The target is an archaeal protein adenylyltransferase, or possibly one domain of it: MSTLEDLDKSKIINLLKTNKDKLKKYYVKQIGIFGSFSRGESTSKSDIDLLIEFEDGKKDYDNYIEVIFFLEKILQRDVDVVTFEALSPYMKSKIIEETHFEKF

The starting design is a 91-residue minibinder: SERAAFINYLISLTEEFREEGVPIQDIVDYAIELAKEQRKKSKDKEFMKKVQKQLEHMRDFLKSLSPEEIKASQNLQIDKLLEALRDLRNQ

The site centers on a target helix displaying Tyr61, Tyr64, Ile65, Ile68 and Phe69. Around this largely hydrophobic patch lie the target's Lys59 and Thr83 and the acidic Asp47, Asp60, Asp62, Glu72, Asp78 and Asp80. The binder meets it with Lys53, Gln54, His57, Met58, Phe61 and Ser64 from its third helix, and Lys80 and Glu83 from its fourth.

All structures here are modeled, so every effect on binding is a prediction, not a measurement. Each mutant is compared with the parent, the best design up to that point.

What happens with Phe61Glu, in the binder's third helix? The swap is predicted to weaken binding greatly. Phe61 rests against the target's Asp60, Tyr61 and Tyr64, whereas the mutant cannot be placed reliably. Glutamate probably forfeits the aromatic packing while bringing negative charge near the target's Asp60. Phenylalanine stays.

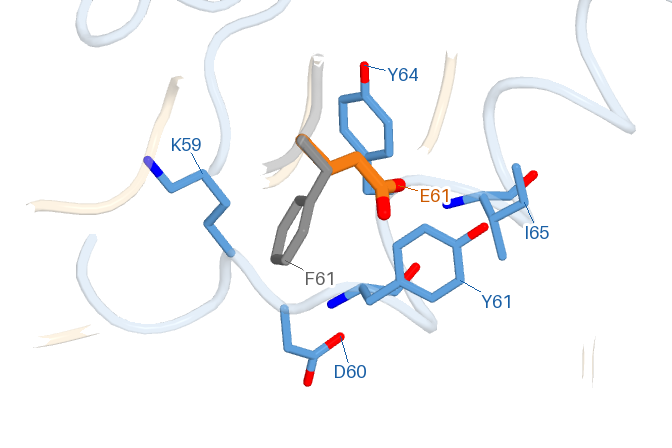
Phe61Glu laid onto the parent's pose, with the old side chain gray, the new one orange, and target residues, including Asp60, Tyr61 and Tyr64, blue. The close-ups each come from a single predicted structure, whose polar contacts are dashed; the description keeps to bonds found in a majority of the models.

How does Ser64Lys, a turn farther along, fare? It is predicted to bind far worse and is set aside. Ser64 hydrogen-bonds to the target's Lys59 and fits against both that residue and Thr83. No dependable pose emerges for the mutant, but a long, positive side chain could both crowd this spot and repel Lys59.

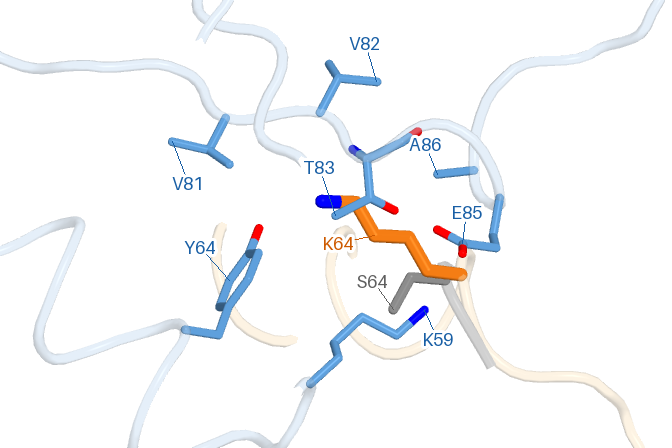
Ser64Lys overlaid on the parent's pose, near target Lys59, Tyr64 and Thr83.

What about a positive charge at binder position 61, with Phe61Lys? This is predicted to be strongly deleterious, and the parent stands. The ring that lies against the target's Tyr61 and Tyr64 is gone, and the model finds no convincing complex. Since either charge fares badly, losing the ring is the likelier common cause.

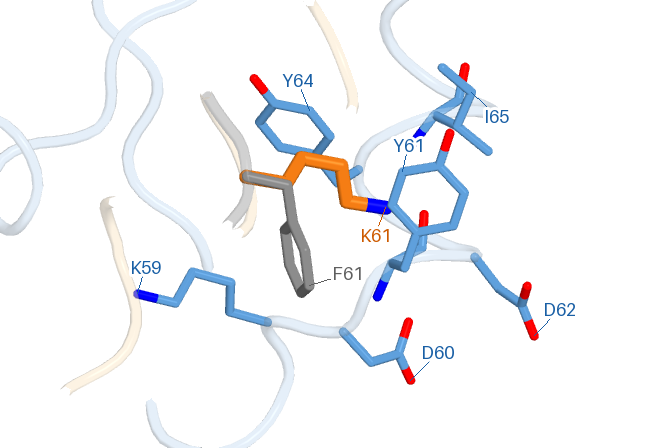
Phe61Lys overlaid on the parent's pose, among target Asp60, Tyr61, Asp62 and Tyr64.

What does His57Ile do, where the third helix faces the hydrophobic patch? It is predicted to be neutral. His57 touches the target's Ile65 and Ile68, and isoleucine adds Tyr64 and Phe69. Among other shifts, the binder's Lys53 trades salt bridges with target Asp47 and Asp80 for Glu72 and Asp78. The broader packing brings no evident net gain, so histidine remains.

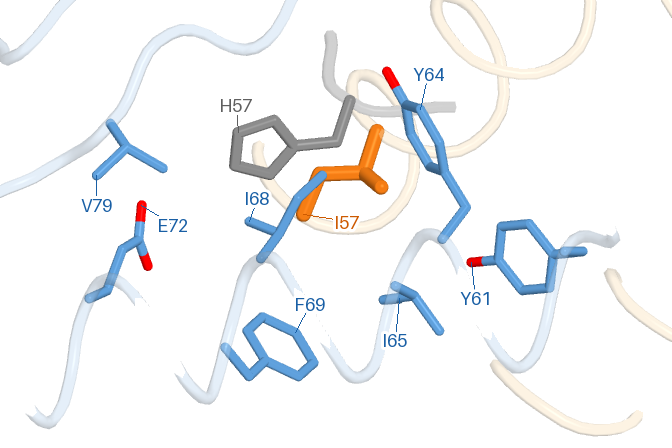
His57Ile with target Tyr64, Ile65, Ile68 and Phe69.

Does Lys53Arg, one positive residue for another in the third helix, matter? It is predicted to strengthen binding. Lysine pairs with the target's Asp47 and Asp80, while arginine pairs with Glu72 and Asp78 and also lies against Asp78. Its broad guanidinium group can donate hydrogen bonds in several directions, which may suit this cluster of carboxylates. The mutant becomes the parent.

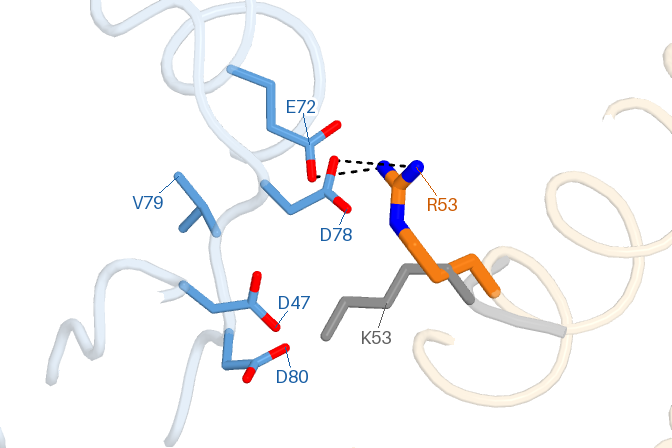
Lys53Arg with target Asp47, Glu72, Asp78 and Asp80.

What follows from reversing a charge in the same helix with Lys63Glu? Predicted binding is about the same. Lysine only grazes the target's Glu85 and Ala86, and glutamate grazes just Ala86, while the binder's Ser64 loses its packing against target Lys59. The position seems too peripheral for its charge to count for much, and the swap is not kept.

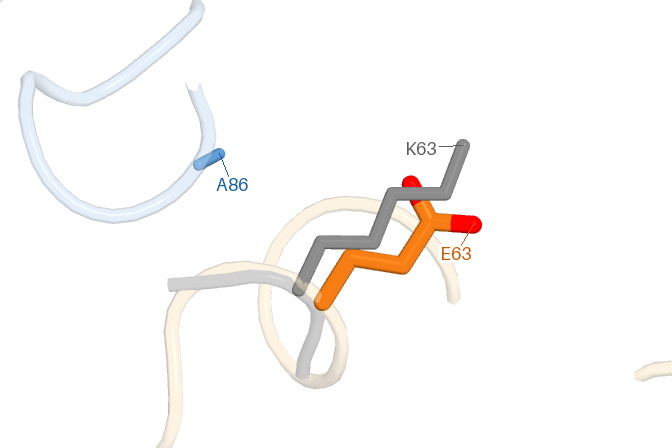
Lys63Glu beside target Ala86.

How does the fourth helix respond to Lys80Pro? By the model, this mutant is far less likely to bind. Lys80 leans on the target's Tyr61 and Asp62 and forms a salt bridge with the latter; with proline, the binder's placement is uncertain. Proline removes the charge and lacks the backbone NH that helices use, so lost contacts and a distorted helix may both contribute. Lysine stays.

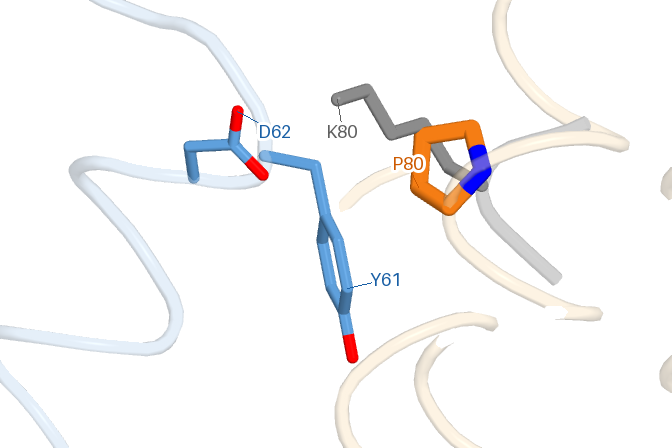
Lys80Pro with target Tyr61 and Asp62.

What if binder position 61 stays hydrophobic but shrinks, as in Phe61Val? Binding is predicted to be much weaker, and the swap is dropped. Phenylalanine's contacts with target Asp60, Tyr61 and Tyr64 give way to a complex the model cannot settle. Valine is short and a poor helix former. Together with the charged swaps, it suggests that this spot needs a large, flat ring, beyond mere hydrophobicity.

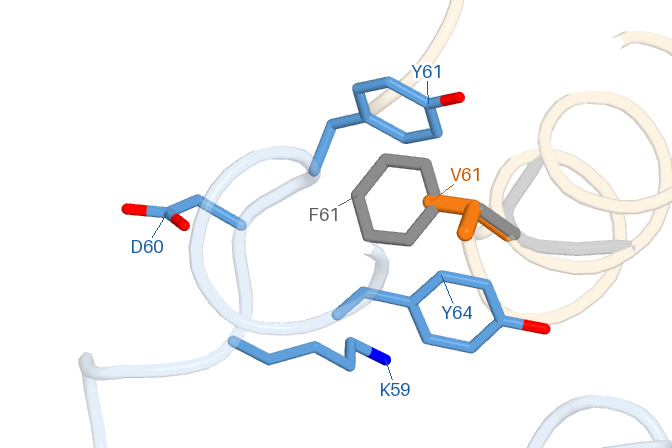
Phe61Val laid onto the parent's pose, near target Asp60, Tyr61 and Tyr64.

What comes of Asp60Asn, in the binder's third helix? It is predicted to be beneficial. Both side chains only brush the target's Tyr64 and Val81, so the contacts do not explain the gain. One possibility is that shedding a negative charge eases the approach to an acidic surface. Asn60 joins Arg53 in the parent.

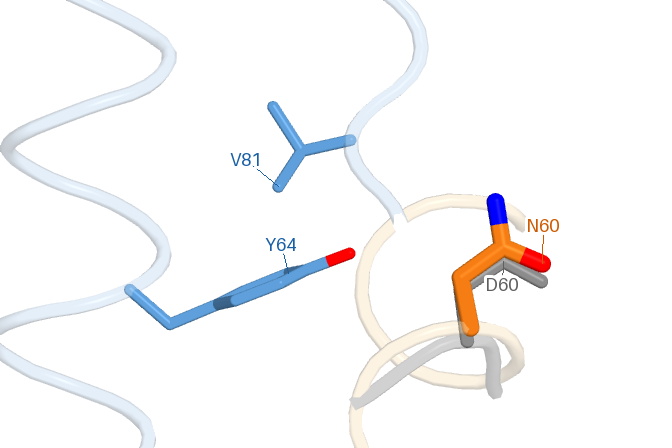
The binder's Asp60Asn with target Tyr64 and Val81.

Does Ile70Leu, in the fourth helix, make a difference? The swap is predicted to be neutral. Neither residue keeps any consistent contact with the target, and exchanging similar hydrophobic side chains there presumably leaves the binding face intact. The parent keeps isoleucine.

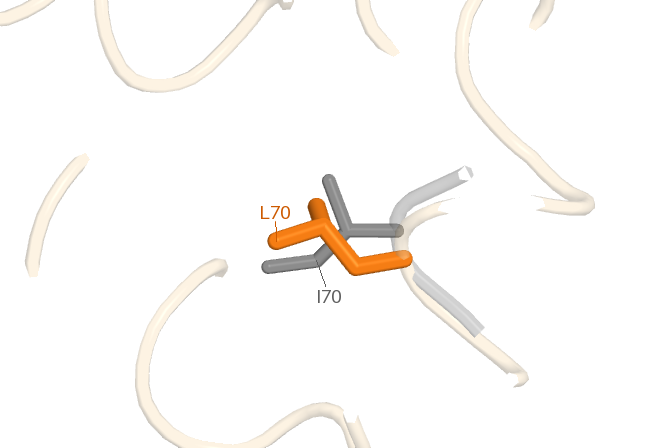
Ile70Leu, with no target residue near enough to be drawn.

What does one added methyl group do in Ser64Thr? It is predicted to weaken binding sharply. Threonine retains serine's hydrogen bonds to target Lys59 and its packing against Lys59 and Thr83, so the local contacts do not account for the drop. Farther off, the binder's Arg53 loses a salt bridge to target Asp47 that it makes in the current parent. A branched side chain may nudge the helix out of position, though that is conjecture. Serine stays.

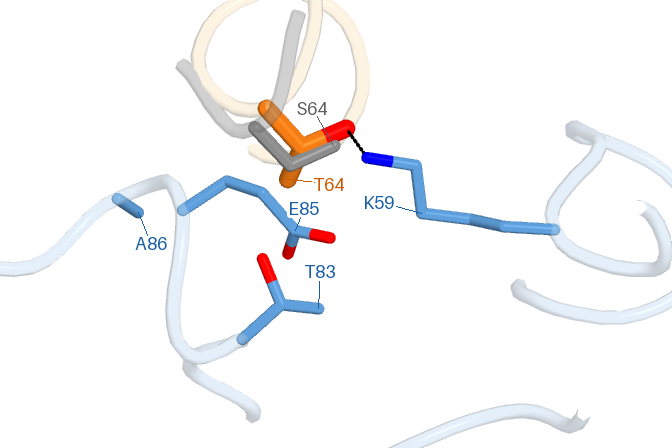
Ser64Thr with target Lys59, Thr83, Glu85 and Ala86.

How does Arg53Met, with a long but uncharged side chain, compare? It is predicted to bind far worse. In the current parent, Arg53 forms salt bridges with the target's Asp47, Glu72, Asp78 and Asp80 and hydrogen-bonds to the backbone of Val79. Methionine keeps only the packing against Asp78. New hydrogen bonds from the binder's His57 and Asn60 apparently cannot make up for the lost charge pairing, and arginine is retained.

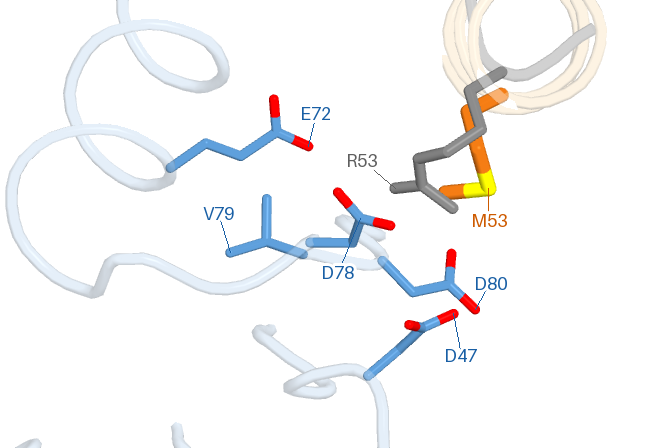
Arg53Met with target Asp47, Glu72, Asp78, Val79 and Asp80.

And methionine at binder position 64, in Ser64Met? This is predicted to be deleterious, though less severely than lysine or threonine there. Methionine reaches the target's Phe54 and Tyr64, still touches Thr83 and keeps the backbone hydrogen bond to Lys59, but loses serine's other hydrogen bond to that lysine. The binder's Glu69 gains a salt bridge to Lys59, while Arg53 loses its bridge to target Asp47. The new contacts may partly offset the loss of a compact polar residue, but the parent stands.

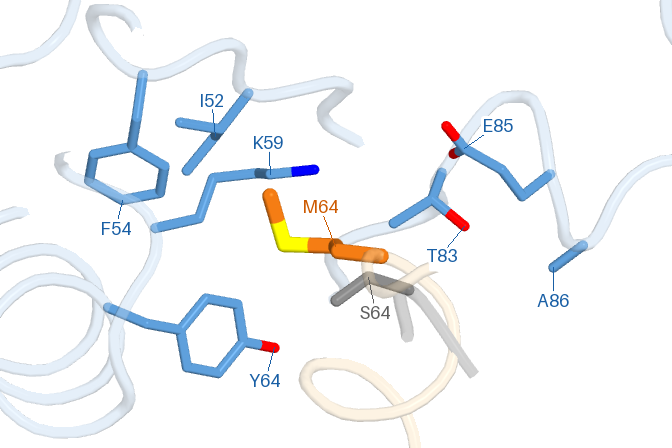
Ser64Met with target Phe54, Lys59, Tyr64 and Thr83.

Where does Arg53His leave the design? The model makes it much less likely to bind. Histidine still lies against target Asp78 and hydrogen-bonds to Glu72 and the Val79 backbone, but all of arginine's salt bridges disappear. The binder's His57 also picks up hydrogen bonds to target Tyr64 and Glu72. Histidine is shorter and mostly uncharged, which suggests that hydrogen bonding alone does not satisfy the acidic cluster. Arg53 stays.

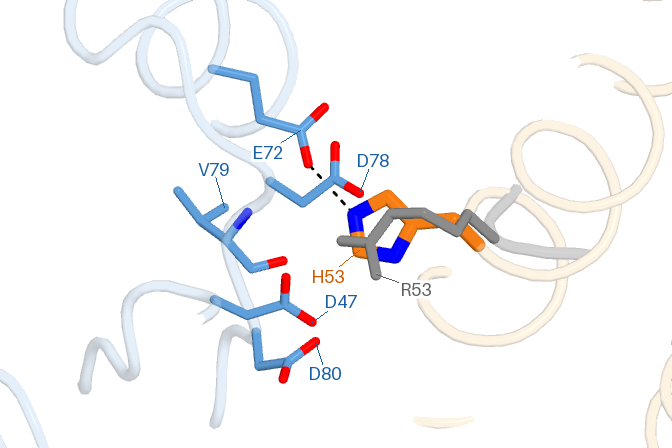
Arg53His with target Asp47, Glu72, Asp78, Val79 and Asp80.

What is the effect of Gln54Arg, next door in the third helix? The mutant is predicted to bind better. Glutamine hydrogen-bonds to the target's Tyr61 and touches Phe69; arginine gives up that bond and lies against both Ile65 and Phe69. The binder's Ser64 also loses a hydrogen bond to target Lys59. Arginine's long stem may cover the hydrophobic patch better, and its charge may suit the acidic surroundings, although it forms no salt bridge. Arg54 is carried forward.

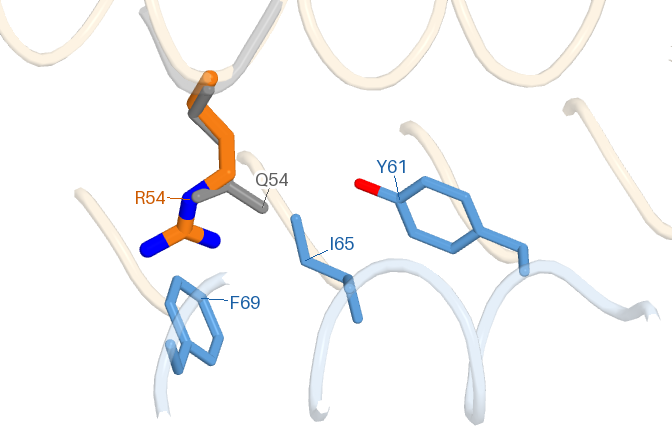
Gln54Arg with target Tyr61, Ile65 and Phe69.

How does an aromatic ring do there, with Arg54Trp? It is predicted to be strongly deleterious. Tryptophan keeps the contact with target Phe69 but loses Ile65, while the binder's Ser64 regains its hydrogen bond to target Lys59. A rigid ring may follow this surface less well than a flexible chain, and the positive charge is gone too. The parent keeps arginine.

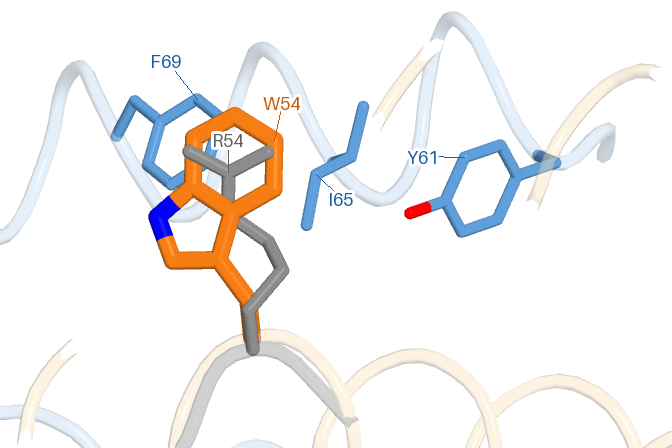
Arg54Trp with target Tyr61, Ile65 and Phe69.

What happens when His57Glu puts an acid in the third helix? Binding is predicted to weaken greatly, and the swap is discarded. Histidine sits against the target's Ile65 and Ile68, whereas the mutant has no trustworthy pose. A carboxylate would probably be costly to bury against those isoleucines, especially with target Glu72 nearby.

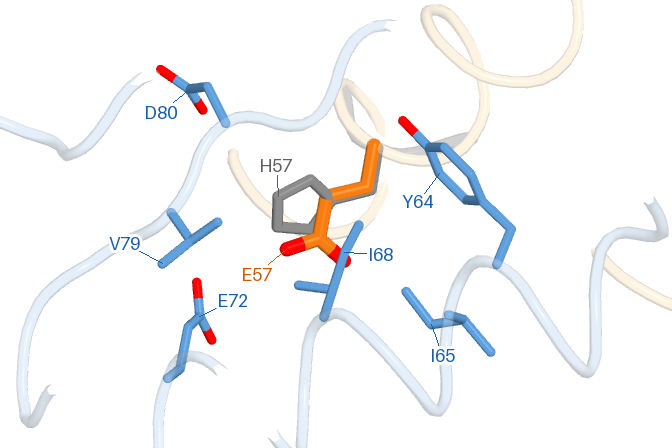
His57Glu overlaid on the parent's pose, near target Ile65, Ile68 and Glu72.

What about a flexible, nonpolar residue there, with His57Met? It is predicted to bind worse. Methionine keeps histidine's contacts with target Ile65 and Ile68 and adds Phe69, but the binder's Arg53 loses its salt bridges to target Asp47 and Asp80. Isoleucine also broadens the packing while drawing position 53 away from those acids, so extra hydrophobic contact here may come at a neighbor's expense. Histidine stays.

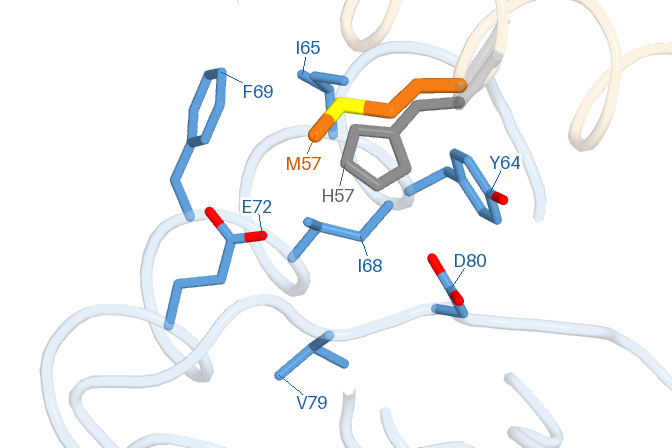
His57Met with target Ile65, Ile68, Phe69 and Asp80.

The best design combines Lys53Arg, Gln54Arg and Asp60Asn, has a confidently modeled interface, and is predicted to bind far better than the start: SERAAFINYLISLTEEFREEGVPIQDIVDYAIELAKEQRKKSKDKEFMKKVQRRLEHMRNFLKSLSPEEIKASQNLQIDKLLEALRDLRNQ

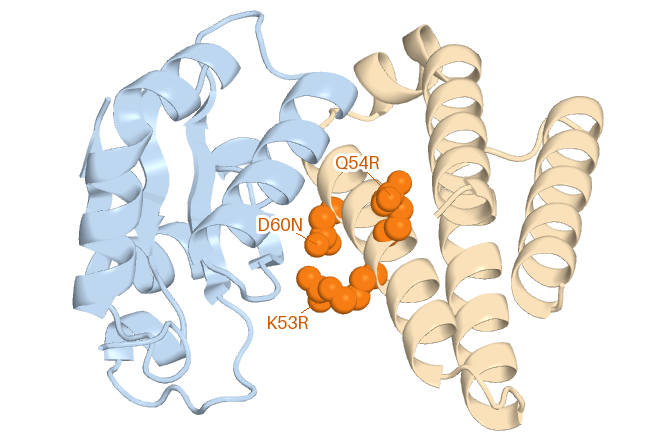
The whole final complex, with the target pale blue, the binder pale orange, and side chains that differ from the start as orange spheres.

Against this target, the predictions favor a binder helix that covers the hydrophobic patch and offers positive charge to the acids around it. Binder position 53 does best with arginine, facing the target's Asp47, Glu72, Asp78 and Asp80. Position 54 also favors arginine, lying across target Ile65 and Phe69. Position 61 calls for phenylalanine against the target's Tyr61 and Tyr64, and position 64 for a small, unbranched serine beside target Lys59. Histidine suits position 57, with isoleucine comparable when tried alongside Lys53, and neutral asparagine is preferred to aspartate at 60. The binder's Lys80 pairs with target Asp62, though only proline is tried in its place, and its Met58 touches target Tyr61 but is never varied.

The predictions disfavor losing the charge at binder position 53, tryptophan at 54, glutamate or methionine at 57, charged or small side chains at 61, larger ones at 64, and proline at 80. The swaps at peripheral positions 63 and 70 matter little, and added contacts elsewhere are best weighed against the ones they displace.